# Designing a minibinder against a pseudouridine synthase

The target is a TIGR01621 family pseudouridine synthase from Oceanospirillaceae, possibly a single domain of it: MSEQANTPLTIVHETSHWLVICKPQGCSMHTEDGVPGLVVTLSEQLGYPVLPVHRLDKVTSGLLLLAKDSQTAARLSDLFARHRIRKYYLAQSQHKPKKKQGWIKGDMVKGRNGSWLLKRSTHNPAITRFVSVYDDNAKRRLFLLMPHTGKTHQLRVALKSLGSPIDGDQRYGGAAADRTYLHAWALQWKDDDGEHSFTAPPPDGNWSSLPAEWENPAPDQLSP

The starting binder has 63 residues: DEVERILEDAIKYAETLLRLYKKSDEIDAEDISLMASAHAVNLVRKLNQAFKRMGIKGELTLN

Backbone model:
């Protein structure tokens, strides 16, 4: 029962200086316990080195941007640090949230056993905007999450704080499921080469249907 | 020449490591760790390539 299949990583788009892949869930960014991390594995698959410019949790699937050279890595990392790249995530939870849309803001501090905690203070806050819809047939809520920061476990902690821990997210109290239901759905940014916009469907799992307006998410997205 | 090109590539990786160090208070620690590790691996790889072509004995490793 090995989940470490030698499956090629899906390339969504590639340029001479960077590429976008769809990371499978369960694939760590870091080399751990002797298993090469995603960056090492992808570099071997491609036959040339790639460099990380942001990261996803091991349990998270979806869009990941990587640089093909150090200068591009520095440029793209700066765009993430300055919040010039819009990120949209999908998540599911069977638990009713305290609120169905809005903002979640707070400092994050490390807790026990690799967990993170959300505080009420806002000296250097994690910032997440979200909307959601309820799937009455599946008895669960689908979230569109728009993080404005990139802190460790940010979205998992944000949804836990709403009372809607992500299904399958054992660390943060999610209901048992076949995976952690968190997926990096869209990446959007502008640079000197133009406008870039990518989506990728979740590679596995049983997901509720997306509302049509989430298929091409926009920065000023409002419910009619 | 080829050795010069290899060493110029190594310099680019080292310059990025210095840049990451200078920005360490501005960027998430886990992001810094991931980026620094990736650049360090490539720096070592380039140095070993240059050593081999120069006839320098020895091999650098990170582990």
């Amino acid at each position: 029962m090995s989940e470490q299949a030698n499956t090629p990583l899906t390339i969504v788009h590639e340029t001479s200086h960077w590429l976008v892949i769809c990371k499978p869930q369960g694939c760590s960014m870091h080399t751990e316990d002797g298993v090469p991390g995603l960056v090492v594995t992808l570099s071997e698959q491609l036959g040339y080195p790639v460099l990380p410019v942001h990261r996803l949790d091991k349990v998270t699937s979806g869009l990941l941007l990587l640089a093909k050279d150090s200068q591009t890595a520095a440029r793209l990392s700066d765009l993430f640090a300055r919040h010039r790249i819009r990120k949209y995530y999908l998540a599911q939870s069977q638990h009713k949230p305290k609120k169905k849309q809005g903002w979640i803001k707070g400092d994050m501090v490390k807790g026990r056993n690799g967990s993170w905690l959300l505080k009420r203070s806002t000296h250097n806050p994690a910032i997440t905007r979200f909307v959601s819809v309820y799937d009455d047939n599946a008895k669960r809520r689908l979230f569109l999450l728009m993080p404005h920061t990139g802190k460790t476990h940010q979205l998992r902690v944000a949804l836990k704080s709403l009372g809607s821990p992500i299904d399958g997210d054992q660390r943060y109290g999610g209901a048992a499921a076949d995976r952690t239901y968190l997926h990096a759905w869209a990446l959007q940014w502008k640079d000197d080469d133009g406008e870039h916009s990518f989506t990728a469907p979740p590679p596995d799992g049983n997901w509720s249907s997306l509302p049509a307006e989430w298929e091409n998410p926009a920065p000023d997205q409002l419910s009619p | 020449d080829e050795v010069e090109r290899i060493l110029e590539d190594a310099i680019k990786y080292a310059e990025t490591l210095l840049r990451l160090y200078k920005k360490s208070d501005e960027i998430d620690a886990e992001d810094i760790s991931l980026m620094a590790s990736a650049h360090a691996v490539n720096l070592v790889r380039k140095l070993n390539q240059a050593f081999k072509r120069m006839g320098i004995k020895g091999e650098l490793t990170l582990n």

The site combines a target helix bearing S70, A74 and D78 with loops bearing M29, H30, L51, P52 and R55. The binder's first helix faces mainly the target helix, its second helix lies across the loops, and its D28 and D31 form salt bridges with target R55.

Every structure and binding outcome here is computed, not measured. Each variant is compared with the parent sequence, the best design up to that point.

## L to E at position 34

Q: What happens when binder L34, in the second helix, becomes glutamate?

A: The mutation is predicted to be harmful. Leucine nestles against target M29, H30, P52 and R55, whereas with glutamate the model cannot place the binder reliably. Burying a charge here probably costs more than pairing with R55 could repay.

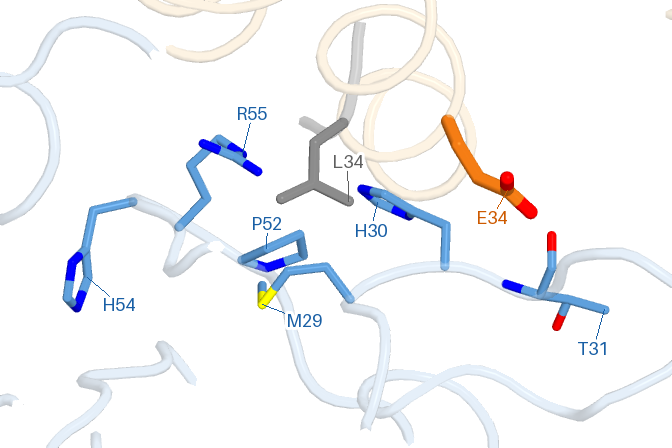
L to E at position 34 near target M29, H30, P52 and R55, with the old side chain gray, the new one orange and target residues blue. Only one of the repeated predictions is pictured each time, with dashes for its possible hydrogen bonds; the discussion ignores those that don't recur across predictions.

## L to I at position 34, R to K at position 45

Q: How do these two conservative mutations in the second helix fare?

A: The variant ranks about level, and the parent sequence stays. Isoleucine still meets target M29, H30 and P52 but not R55, and the salt bridges from binder D28 and D31 disappear. Lysine gives up arginine's faint contact with target P49. Keeping position 34 hydrophobic may be what matters.

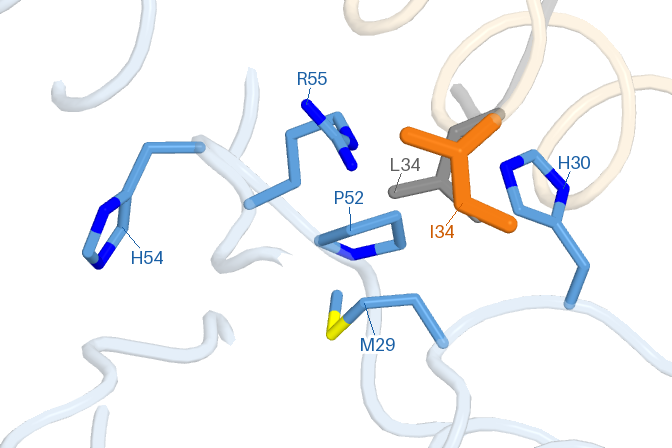
L to I at position 34 beside target M29, H30, P52 and R55.

## M to N at position 35

Q: What does asparagine do in place of the neighbouring methionine?

A: By the model, this variant is less likely to bind. Methionine rests on target P52, and no dependable pose emerges with asparagine. A short polar amide is presumably a poor partner for the nonpolar proline ring.

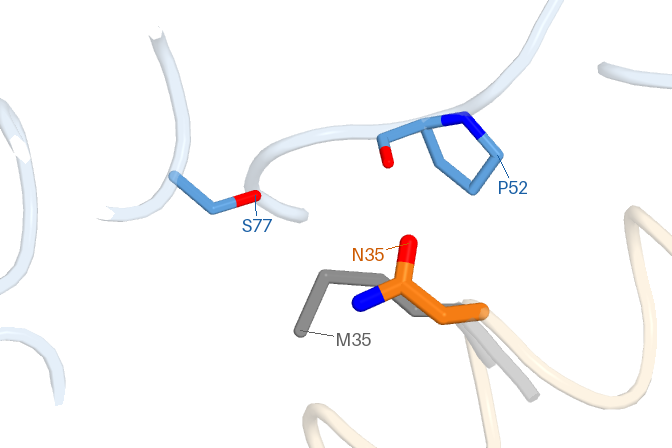
M to N at position 35 near target P52 and S77.

## R to V at position 45

Q: What follows from shortening binder R45 to valine?

A: The mutation is predicted to be harmless, though no improvement, and is set aside. Arginine only grazes target P49, and valine makes no lasting contact, so there seems little to lose. Elsewhere, binder D28 gains a hydrogen bond to the backbone of target T152.

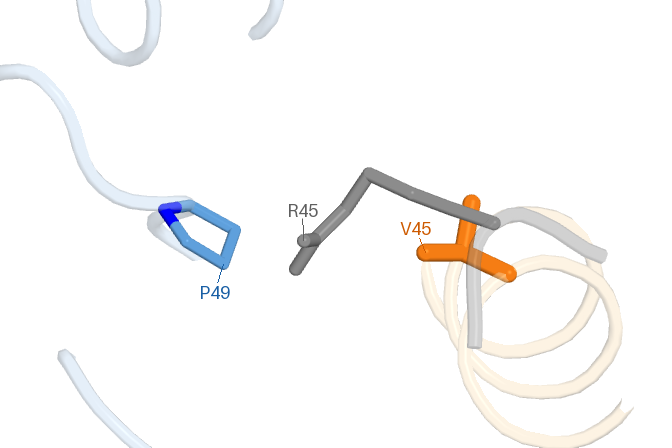
R to V at position 45 beside target P49.

## M to I at position 35

Q: How does isoleucine compare with methionine here?

A: The ranking hardly moves, so methionine remains. Isoleucine keeps the contact with target P52 and adds V53. Set beside the asparagine result, this suggests that nonpolar character counts for more than exact shape.

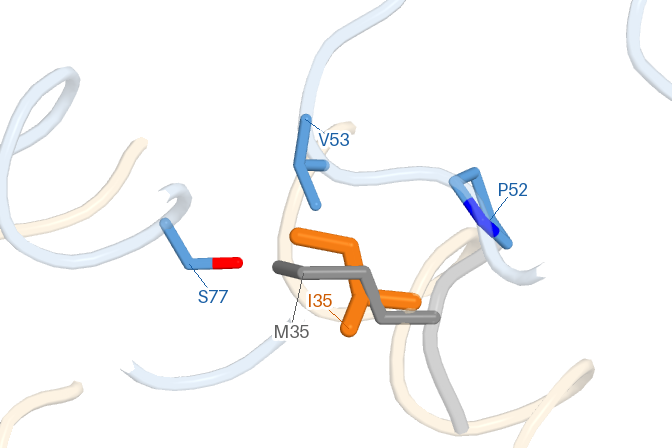
M to I at position 35 near target P52, V53 and S77.

## K to P at position 12

Q: What does a proline do in the binder's first helix?

A: It is expected neither to help nor to hurt, and is not kept. Lysine just brushes target S70, while the variant hydrogen-bonds to that serine through its backbone. Binder N42 also settles against target P49. Proline tends to strain helices, which might offset these gains.

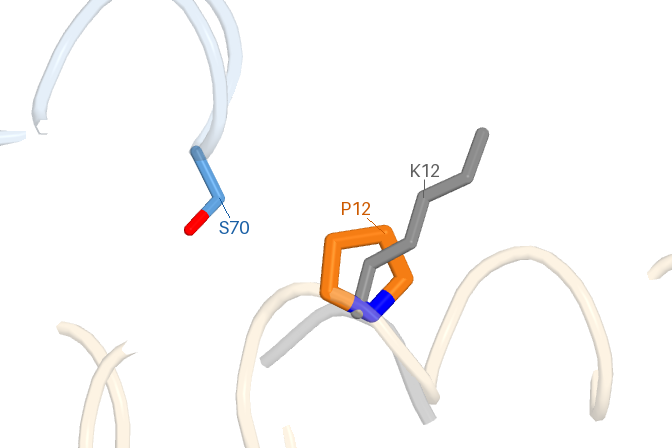
K to P at position 12 beside target S70.

## A to V at position 38

Q: What comes of enlarging binder A38, in the second helix?

A: Valine ranks about the same, so alanine stays. Both lie against target P52, and valine also reaches V39. There appears to be room for the extra methyl groups, but little reward.

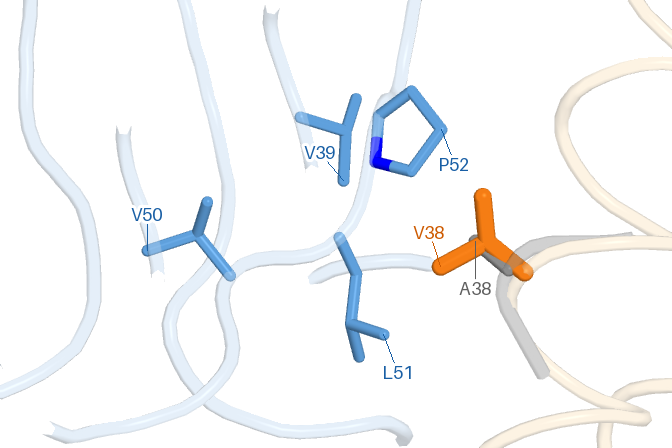
A to V at position 38 near target V39, L51 and P52.

## I to Y at position 27

Q: What about tyrosine in the loop joining the binder's first and second helices?

A: This mutation is predicted to be helpful, and the variant becomes the parent sequence. Isoleucine has no consistent partner, but tyrosine lies against target S77 and A81 and hydrogen-bonds to S77 and D78. A ring with a hydroxyl seems suited to this partly polar helix face, even though binder K23 now approaches the similarly charged target R82.

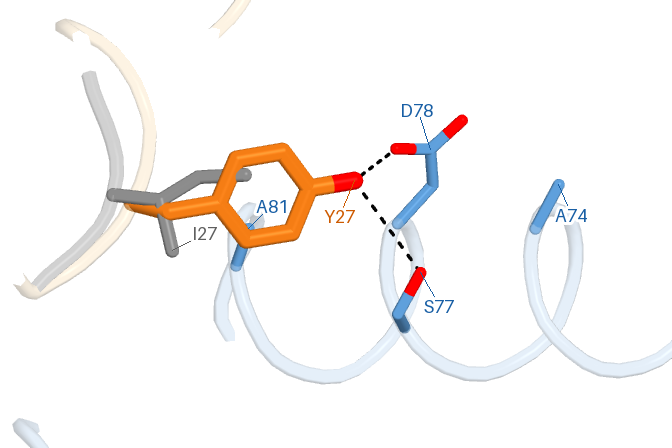
I to Y at position 27 beside target S77, D78 and A81.

## H to S at position 39

Q: How does serine fare in place of H39, in the binder's second helix?

A: The variant ranks lower. Histidine leans on target L51 and hydrogen-bonds to S70, while serine scarcely reaches L51. The binder shifts, bringing its D9, K12 and Y13 onto target P49 and breaking the hydrogen bonds from its T16 to S70 and its Y27 to S77. Histidine's bulk probably helps to seat the helices.

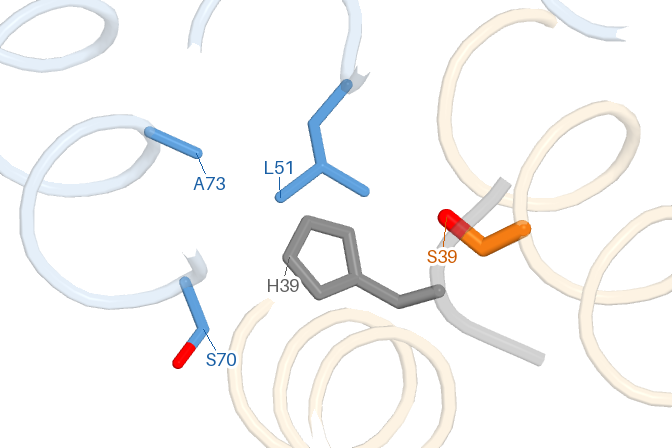
H to S at position 39 near target L51, S70 and A73.

## E to Y at position 26

Q: What happens when binder E26, also in the loop, becomes tyrosine?

A: The model finds this variant more likely to bind, and it is carried forward. Glutamate's salt bridge with target R82 gives way to packing against F80, A81, H83 and T149, plus a hydrogen bond to K87. Binder Y27 now bonds to the backbone of target V53 and S77, and binder D28 to that of T152. Binder K23 moves off R82 but also loses its salt bridge with D78. Burying an aromatic ring plausibly outweighs the lost ion pairs.

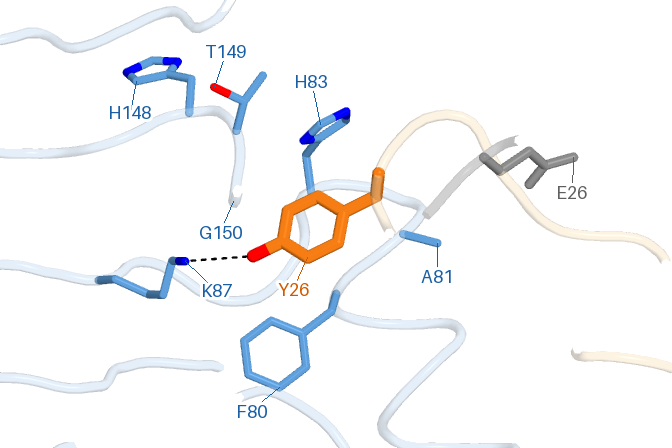
E to Y at position 26, with the old binder laid onto the new pose, near target F80, H83, K87 and T149.

## K to E at position 46

Q: What does reversing this charge in the second helix do?

A: It is expected to help, and E46 joins the parent sequence. Neither side chain holds a contact with the target. The first helix does adjust: binder Y13 leaves target L51 for A73 and A74, and binder T16 trades its hydrogen bond with S70 for packing on A74. The contacts do not reveal why this mutation has that effect.

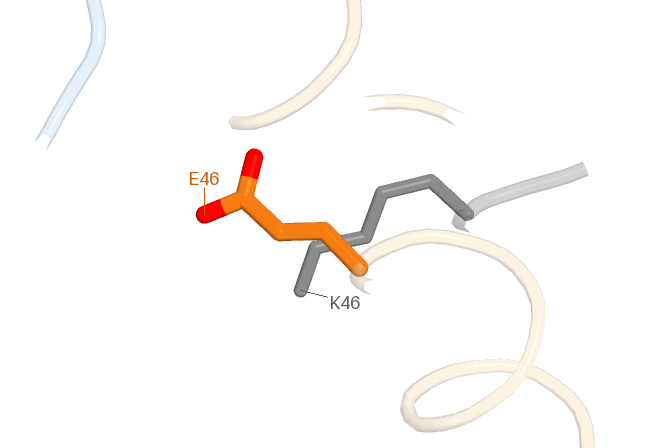
K to E at position 46, with no target residue close enough to be drawn.

## K to D at position 23

Q: And what does a charge reversal do in the binder's loop?

A: The variant ranks far lower. Neither residue steadily touches the target in these poses. The first helix returns to its earlier contacts with target L51 and S70, and binder D25 loses a hydrogen bond to target H83. Another acid beside binder D25 and D28 might unsettle the loop, but the contacts leave so large a drop unexplained.

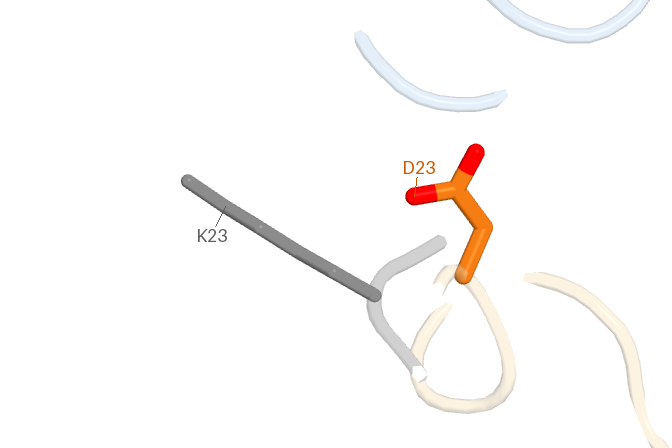
K to D at position 23, with the old binder laid onto the new pose and no target residue close enough to be drawn.

## Y to E at position 27

Q: What results from glutamate at binder position 27?

A: The prediction is that it hurts badly. Tyrosine packs against target S77, F80 and A81 while bonding to the backbone of V53 and S77. With glutamate, no trustworthy pose is found, probably because a carboxylate cannot replace the ring on this uncharged patch.

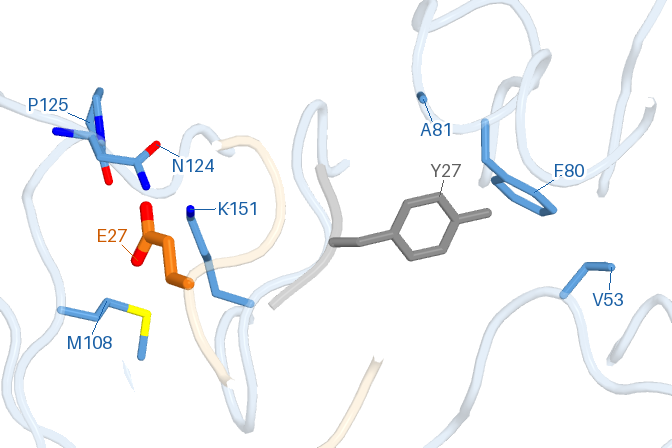
Y to E at position 27, with the variant laid onto the earlier design's pose, near target V53, F80 and A81.

## N to H at position 42, R to W at position 45

Q: How does the second helix fare with these two ring-bearing side chains?

A: The pair ranks higher, and both mutations enter the parent sequence. Histidine keeps asparagine's contacts with target P49 and L51, adds D69, and hydrogen-bonds to the backbone of K68. Where arginine skims target S43 and P49, tryptophan lies against Y48 and P49. Flat rings generally pack well with proline and tyrosine, but neither mutation can be credited alone.

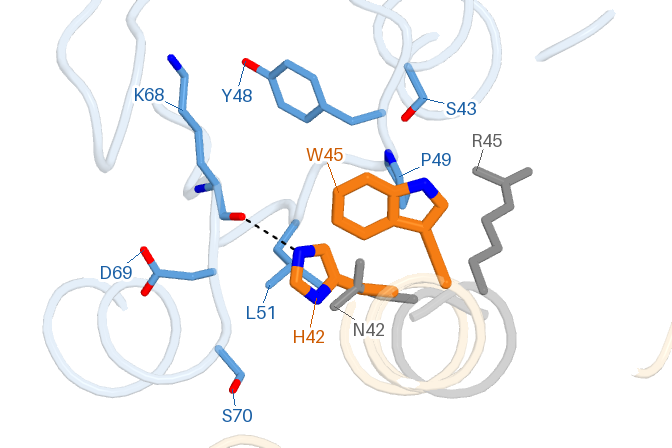
N to H at position 42 and R to W at position 45 near target Y48, P49, L51, K68 and D69.

## Y to R at position 27, A to V at position 38

Q: What happens with arginine in the loop and valine in the second helix?

A: This variant is much less likely to bind, by the model. Arginine keeps none of tyrosine's contacts, and binder D25 and Y26 lose their hydrogen bonds to target H83 and K87. Valine retains alanine's packing on target L51 and P52 and adds V39. Since valine alone is neutral in an earlier parent sequence, arginine is the likelier cause.

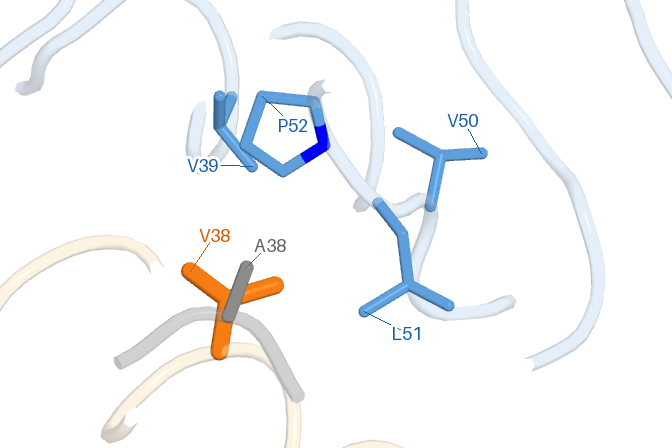
A to V at position 38 near target V39, L51 and P52.

## T to F at position 16

Q: What does phenylalanine do in place of T16, in the binder's first helix?

A: The ranking is essentially unchanged, so threonine stays. The ring extends threonine's contact with target A74 to S77 and D78. Meanwhile binder D25 loses its bond to target H83, and binder H42 parts from D69, so gains and losses may cancel.

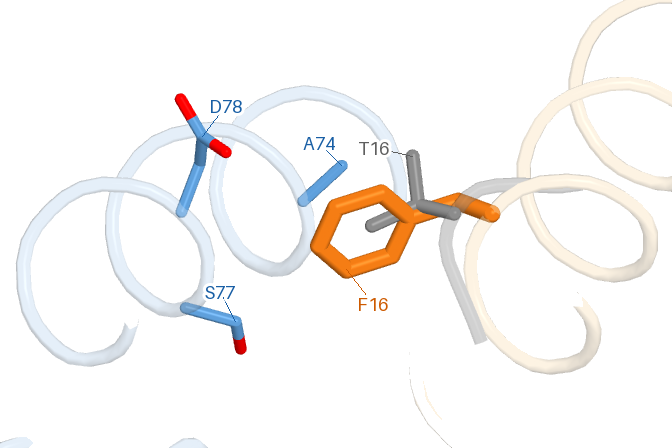
T to F at position 16 beside target A74, S77 and D78.

## The final design

The best design carries Y26, Y27, H42, W45 and E46. It ranks far higher than the start, and its interface is predicted with confidence.

Its sequence is: DEVERILEDAIKYAETLLRLYKKSDYYDAEDISLMASAHAVHLVWELNQAFKRMGIKGELTLN

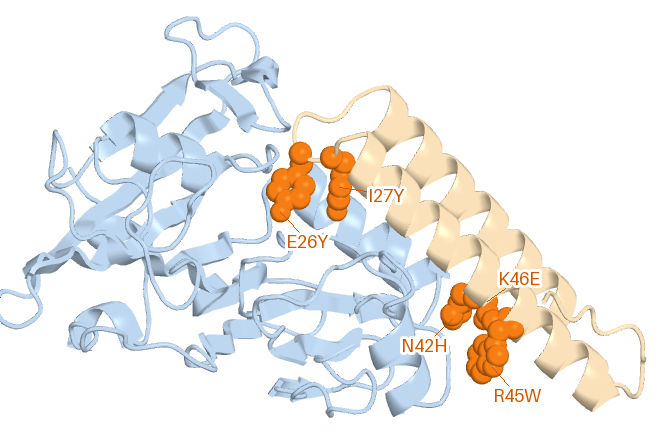
The whole final complex, with the target pale blue, the binder pale orange and the side chains that differ from the start as orange spheres.

## What this target wants from a binder

The predictions favor tyrosines at binder positions 26 and 27, packing around target F80 and A81 while hydrogen-bonding to K87 and the backbone. They favor nonpolar residues at 34 and 35, over the target's P52 loop, and a small one suffices at 38. H42 and W45 are favored as a pair around target P49. Binder Y13 and T16 cover target A74, while the acidic D28, E30 and D31 surround target R55. Glutamate at 46 is preferred to lysine, for unclear reasons.

The predictions argue against either charge at 27, glutamate at 34, asparagine at 35, serine at 39 and aspartate at 23. Extra bulk at 16 or 38 adds contacts without any expected gain in binding.